# Nanobody design against an SCP2 domain-containing protein

The site on this SCP2 domain-containing protein mixes hydrophobic side chains with polar amides and exposed backbone. A binder must cover the greasy surface while replacing the hydrogen bonds that polar groups lose when water is displaced.

Target sequence: MADIVPYLERIRAHFELPETREAFRGFARTIQFIITDLRRNFVLSIAQDGSATLTEETLPQPDITFTTSSDTLAGILDGTVNPQLALITRKLKVSGKMEDLAKLQKLF

Starting nanobody: QLQLVESGGGLVQAGGSMRLSCAASGTISTYIVGWHRQAPGKQRELVAKIWKRNINYDDSVKGRFTISRDNTKNTVYLQMNSLKVEDTAVYYCAASGLFTPDWKYWGQGTQVTVSS

The predicted pose of the binder on its target:
């Protein structure tokens, strides 16, 4: 099991970069991370101005959901696990609009 | 959206080397990028792919070909060493999103011909 909070904080910290904030300006979305082995859920909330906050909570209707184990998410964020292979082997489940997912790949 | 242009192909003798380039019109670093090839009368096949530190090669080219990326130039390379006649093909650069596993963007291809 990986301690997933530092990894999720790396995603949130991306939004401190001016280029990330500009790229996500107008992209107000909630992204839920369901961490199956830890039984913990997190929400990255991107605001209209391109800023982001990370909270440990569960939303009933997030805009995007990533469902995965702590080790799989850590491996994807470290670049050692291919996200497409994780999808094919069902180690990663993703839901949301295709446009939104395409934009979110910048964070990985 | 993303446009890919291959270059670097040509004629080379067996045992020689060649480097292919795939230049992108936009930020390539957020995509999985693959080199594919299609020999006459054969189906297009994946040769190598790269995403961050995750690199994969077809067994037929392992140890001879190296895929690499220069994100500042939005370019992916295929260094081909110890070329064989059976490596003769049109080589295509393609890109795929992380969460939608189809090769969506394709270049026009560059011919590599290996002579004996």
């Amino acid at each position: 099991m990986a301690d997933i909070v530092p990894y999720l904080e790396r995603i949130r910290a991306h939004f401190e970069l001016p280029e990330t904030r500009e790229a996500f300006r107008g992209f107000a979305r909630t992204i839920q991370f369901i961490i199956t082995d830890l039984r913990r859920n997190f929400v990255l909330s991107i605001a209209q101005d391109g800023s982001a906050t990370l909270t440990e909570e569960t939303l009933p209707q997030p805009d995007i959901t990533f469902t995965t184990s702590s080790d799989t998410l850590a491996g994807i964020l470290d670049g050692t696990v291919n996200p497409q292979l994780a999808l094919i082997t069902r180690k990663l489940k993703v839901s949301g609009k295709m446009e939104d997912l395409a934009k979110l790949q910048k964070l990985f | 959206q993303l446009q890919l242009v291959e270059s670097g192909g040509g004629l080379v003798q067996a045992g020689g080397s060649m480097r292919l380039s795939c230049a992108a019109s936009g930020t390539i670093s957020t995509y999985i990028v693959g080199w594919h090839r299609q020999a006459p009368g054969k189906q297009r096949e994946l040769v190598a792919k790269i995403w961050k530190r995750n690199i994969n090669y077809d067994d037929s080219v392992k140890g001879r070909f190296t895929i690499s990326r220069d994100n500042t130039k939005n370019t992916v390379y295929l260094q081909m060493n110890s070329l064989k006649v059976e490596d003769t093909a049109v080589y295509y650069c393609a890109a795929s999103g992380l969460f939608t596993p189809d090769w969506k963007y394709w270049g026009q291809g560059t011919q590599v011909t290996v002579s004996s």

All structures here, and all gains and losses in binding, are computational estimates rather than measurements. Numbering runs sequentially along each chain, without an antibody scheme. Changes are always in the binder, and the residues they contact belong to the target. Each variant is made from the best design so far and compared with it, and its changes are dropped unless stated otherwise.

1. F99→V alters a CDR3 phenylalanine that lies against target F66, L92, L101, Q105 and F108. The change is a large predicted loss for binding. No reliable complex emerges, probably because valine is too short to fill this mostly hydrophobic pocket.

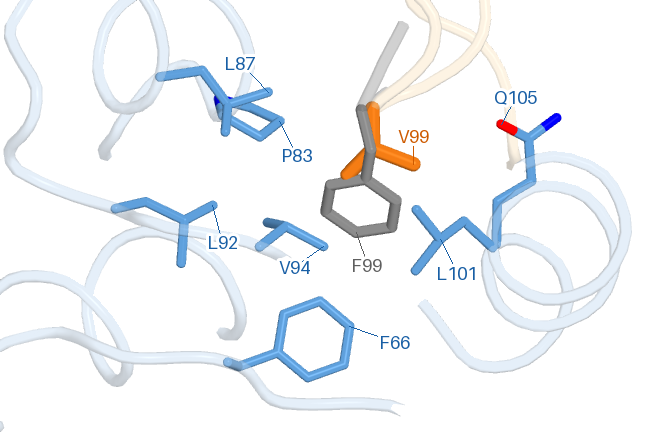
F99→V is shown near target F66, L92 and L101, with the old side chain gray, the new one orange and target residues blue. Here and below, any dashes link polar atoms that lie close in one sampled model; some don't hold up in repeat predictions, and the text doesn't count them.

2. T30→N + G97→T changes a CDR1 threonine touching K106 and a CDR3 glycine, whose backbones hydrogen-bond to Q105 and Q84, respectively. With both, the binder likely ranks below the best design so far. N30 only grazes the target, while T97 keeps the Q84 bond and reaches Q105. Weaker CDR1 contact or the loss of glycine's flexibility could be responsible.

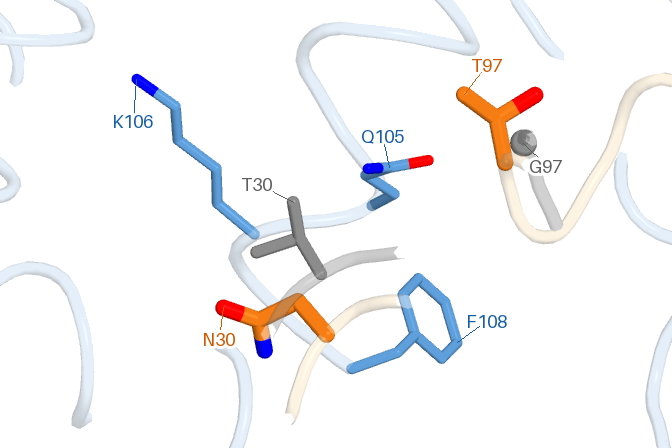
T30→N + G97→T is shown with target Q105, K106 and F108.

3. I32→T + P101→V replaces CDR1 and CDR3 residues that both rest against Q84. The pair likely disfavors complex formation. V101 gains a backbone bond to Q84 and contact with I88, but T32 makes little contact, and binder T30 and G97 lose their backbone bonds. Either change may shift how the loops sit.

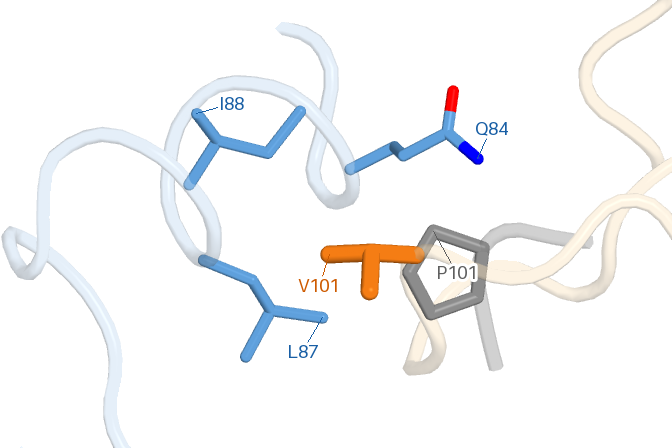
P101→V is shown with target Q84, L87 and I88.

4. K52→G + R53→G removes CDR2 side chains that hydrogen-bond to the target backbone, K52 at F108 and R53 at D78. This is a large computed loss for binding. The binder cannot be placed with confidence, perhaps because those bonds are gone or because adjacent glycines loosen the loop.

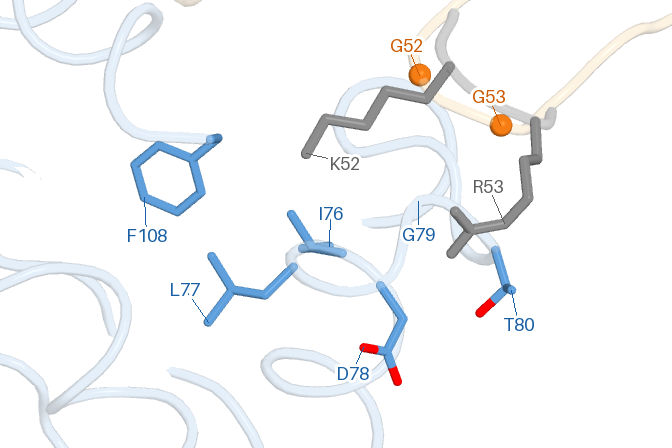
K52→G + R53→G is overlaid on the earlier pose near target D78, G79 and F108.

5. S96→Y exchanges a CDR3 serine that hydrogen-bonds to Q84. With tyrosine, the binder likely ranks far below the best design so far. The modelled complex is too uncertain to give contacts, but the ring plausibly cannot fit where the small hydroxyl meets Q84.

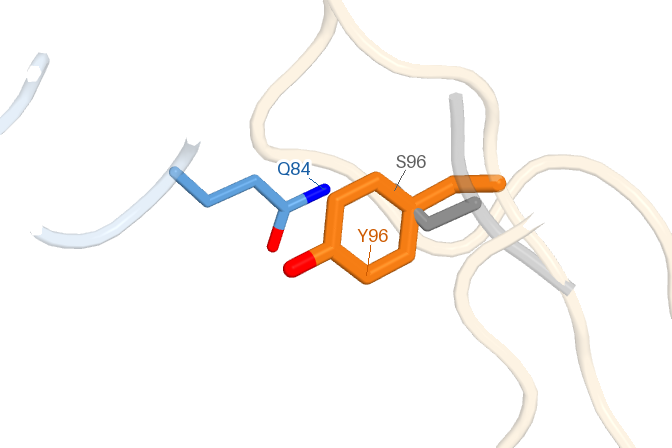
S96→Y is overlaid on the earlier pose beside target Q84.

6. Y31→W + F99→H changes a CDR1 tyrosine that brushes Q105 and the phenylalanine in the hydrophobic pocket. The pair likely strongly disfavors complex formation, and no dependable pose results. Burying a polar histidine is a reasonable suspect, given the valine result, although W31 may contribute.

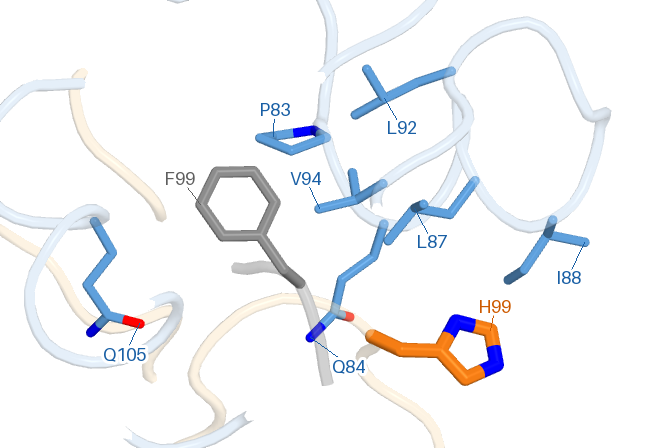
F99→H is overlaid on the earlier pose near target L87, L92 and V94.

7. N54→W replaces a CDR2 asparagine that only skims G79, T80 and N82. The change is a large predicted gain for binding and is carried forward. W54 lies against T80, N82 and L85, and both it and binder R53 form backbone-to-backbone bonds with G79. The broad indole probably covers this target loop and helps seat CDR2.

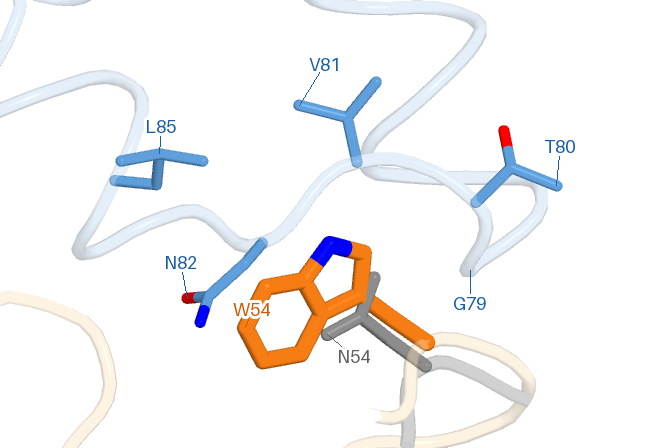
N54→W is shown with target G79, T80, N82 and L85.

8. T30→Y + F99→W changes the threonine whose backbone bonds to Q105 and the pocket phenylalanine, which now also touches L87. With both, the binder likely ranks above the best design so far, and the pair is kept. Y30 retains the bond and contacts K106. W99 trades L92 for V94 and hydrogen-bonds to the backbone of L101. An indole offers more surface and a donor that phenylalanine lacks, which may explain the gain, but Y30 could share the credit.

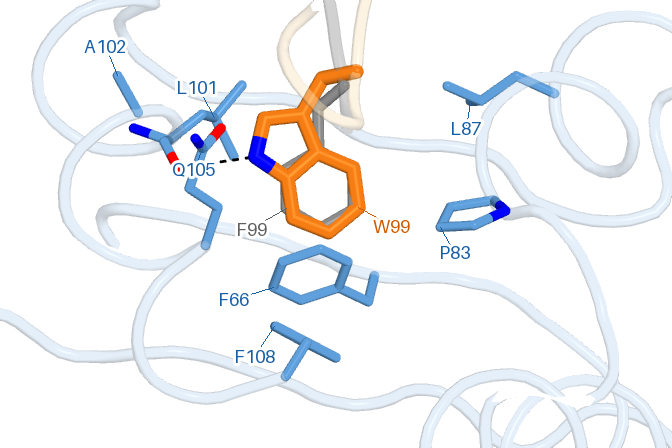
F99→W is shown with target F66, L87, L101 and F108.

9. W54→D replaces the tryptophan now lying along T80, V81 and N82. It likely strongly disfavors complex formation. D54 keeps the G79 backbone bond and the N82 contact but loses T80 and V81. This suggests that the ring's coverage matters beyond the backbone bond, and partly burying a charge may add a cost.

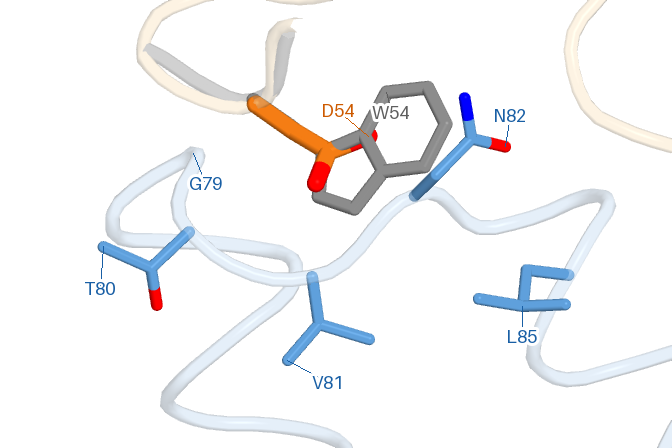
W54→D is shown with target G79, T80, V81 and N82.

10. L98→T alters a CDR3 leucine that touches P83 and Q105 and bonds to Q105 through its backbone. This is a predicted loss for binding. T98 keeps the bond and P83, but its side chain leaves Q105, and binder W99 loses L87 and V94. Leucine may help position its neighbor in the pocket.

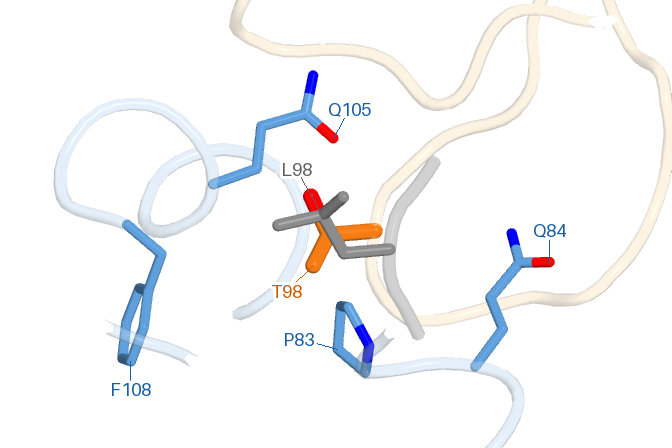
L98→T is shown with target P83, Q84 and Q105.

11. K52→G + W54→S changes the lysine that touches G79 and bonds to F108, plus the tryptophan covering T80 to N82. With these changes, the binder likely ranks far below the best design so far. No trustworthy pose is found. Losing the ring probably hurts, as with aspartate, though the lysine's share is unresolved.

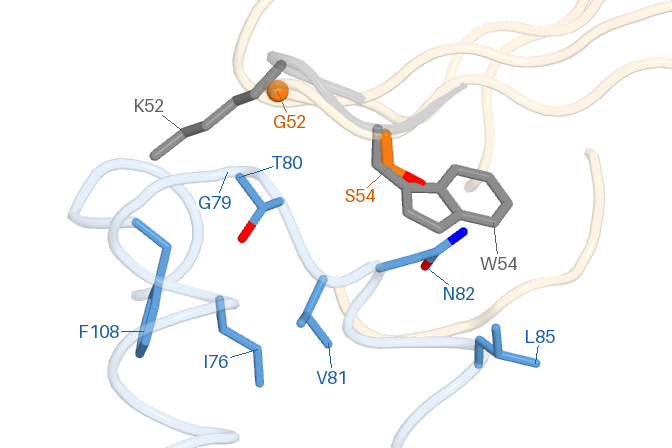
K52→G + W54→S is overlaid on the earlier pose near target G79, T80, N82 and F108.

12. G97→Y adds a ring to the glycine whose backbone bonds to Q84. It likely disfavors complex formation. Y97 keeps that bond and reaches A102 and Q105, while binder W99 exchanges L87 and V94 for L92. The added surface may come at the expense of fit in the pocket.

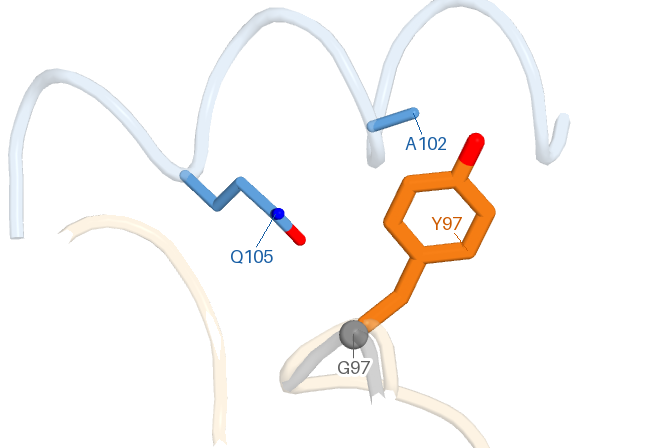
G97→Y is shown with target A102 and Q105.

13. I32→Y + W99→F changes the isoleucine against Q84 and the pocket tryptophan bonded to L101. The pair is a large modelled loss for binding. Y32 gains a hydrogen bond to N82, but F99 lacks the L101 bond and binder R53 loses its bond to D78. Earlier designs accommodate phenylalanine, so the bulk of Y32 may add to the cost by displacing CDR2.

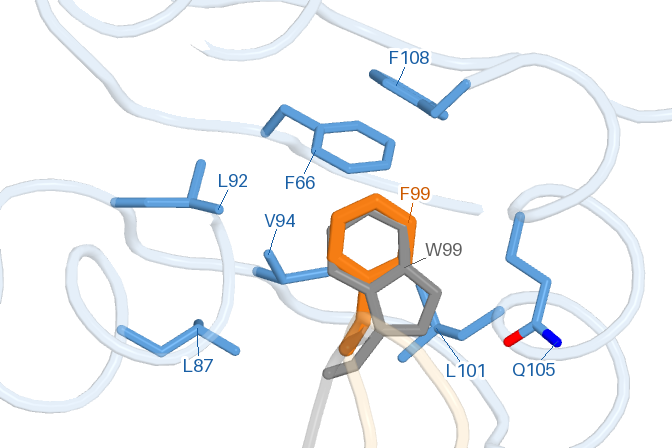
W99→F is shown with target F66, L87, V94 and L101.

14. Y30→P + R53→G replaces the tyrosine that contacts Q105 and K106 and the arginine bonded to D78 and G79. With this pair, the binder likely ranks below the best design so far. P30 still touches Q105 and K106 but makes no backbone bond, and G53 keeps only the G79 bond. Either missing bond could account for the drop.

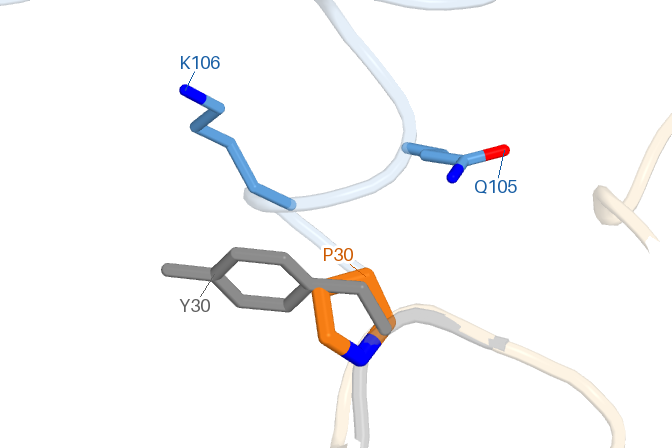
Y30→P is shown with target Q105 and K106.

15. W51→R exchanges a CDR2 tryptophan that spans I76, G79, V81, P83 and F108. It likely disfavors complex formation. R51 instead hydrogen-bonds to the backbones of I76 and F108, which apparently does not repay the lost hydrophobic contact.

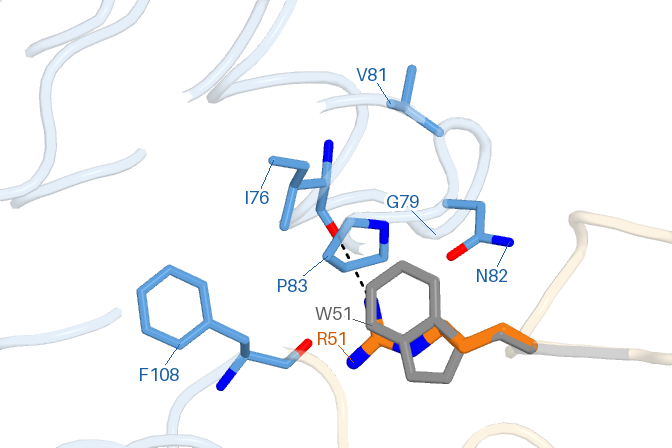
W51→R is shown with target I76, V81, P83 and F108.

16. S96→N puts an amide in place of the hydroxyl that bonds to Q84. This is an expected loss for binding. N96 makes only glancing contact with Q84. Together with the tyrosine result, this suggests that the bond depends on serine's short reach and geometry.

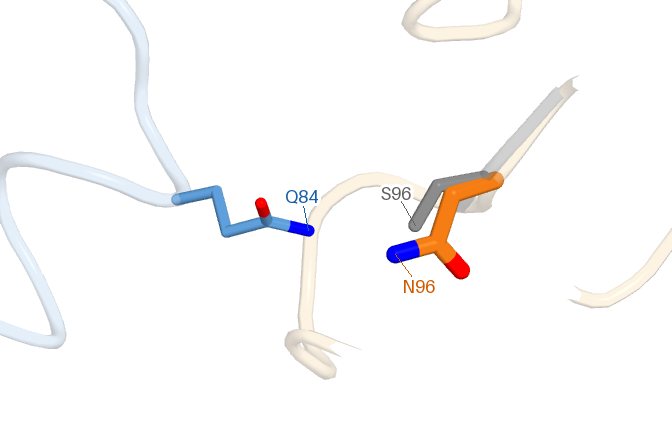
S96→N is shown beside target Q84.

17. W51→P + L98→Y changes the tryptophan over I76 and F108 and the leucine beside Q105, both of which touch P83. The pair likely strongly disfavors complex formation, leaving the binder's placement uncertain. Proline removes the aromatic surface and may distort CDR2, while tyrosine may crowd CDR3.

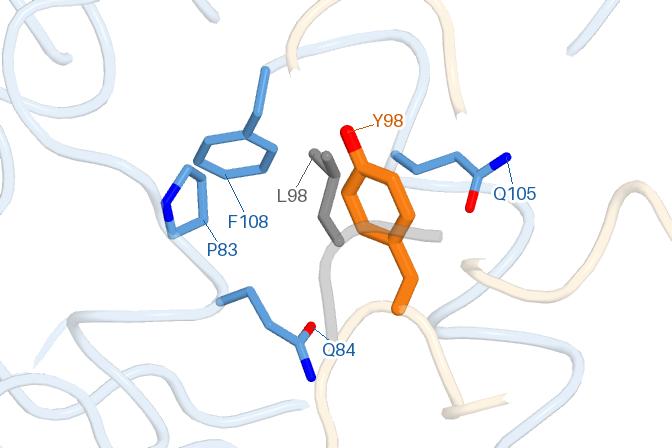
L98→Y is shown with target P83, Q105 and F108.

18. Y31→L + R53→T replaces the tyrosine at the edge of Q105 and the arginine bonded to D78 and G79. With both, the binder likely ranks below the best design so far. L31 stays peripheral, T53 bonds to G79 but not D78, and binder Y30 loses its bond to Q105. Threonine is probably too short to reach D78, though the CDR1 change may matter too.

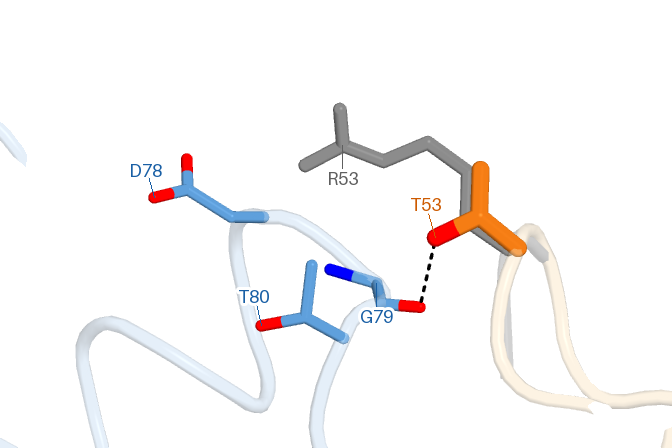
R53→T is shown with target D78, G79 and T80.

The best design overall is variant 8, which carries T30→Y + N54→W + F99→W. It is predicted to bind far better than the starting nanobody, with a confidently modelled interface.

Final sequence: QLQLVESGGGLVQAGGSMRLSCAASGTISYYIVGWHRQAPGKQRELVAKIWKRWINYDDSVKGRFTISRDNTKNTVYLQMNSLKVEDTAVYYCAASGLWTPDWKYWGQGTQVTVSS

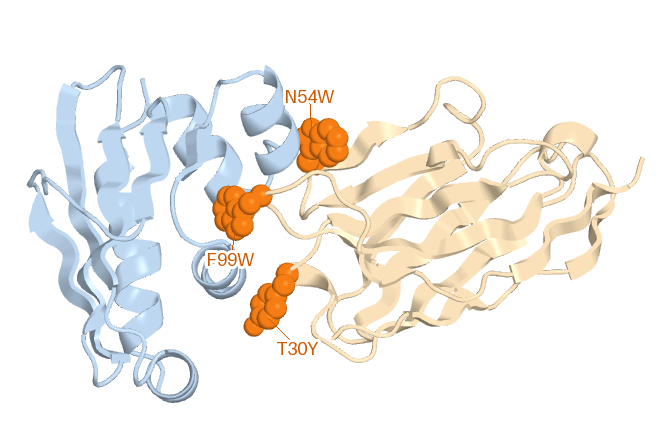
The final complex is shown with the target pale blue, the binder pale orange and the changed side chains Y30, W54 and W99 as orange spheres.

Against this target, the predictions favor large aromatic side chains at binder positions 51, 54 and 99. W51 covers the patch around target I76, P83 and F108. W54, the only change shown to help on its own, lies along the target loop from G79 to N82. W99 fills the pocket lined by F66, L87, V94 and L101 and adds a hydrogen bond, though its gain comes jointly with Y30.

Around these rings, the predictions favor a small hydroxyl at 96 to meet target Q84, glycine at 97 and leucine at 98. They also support keeping I32 against Q84 and the long donors K52 and R53 within reach of the target backbone, although these are tested only in pairs. The changes to avoid are small or polar replacements for the rings and added bulk at 96 or 97. A new hydrogen bond or contact seems to count for little when it disturbs the packing already in place.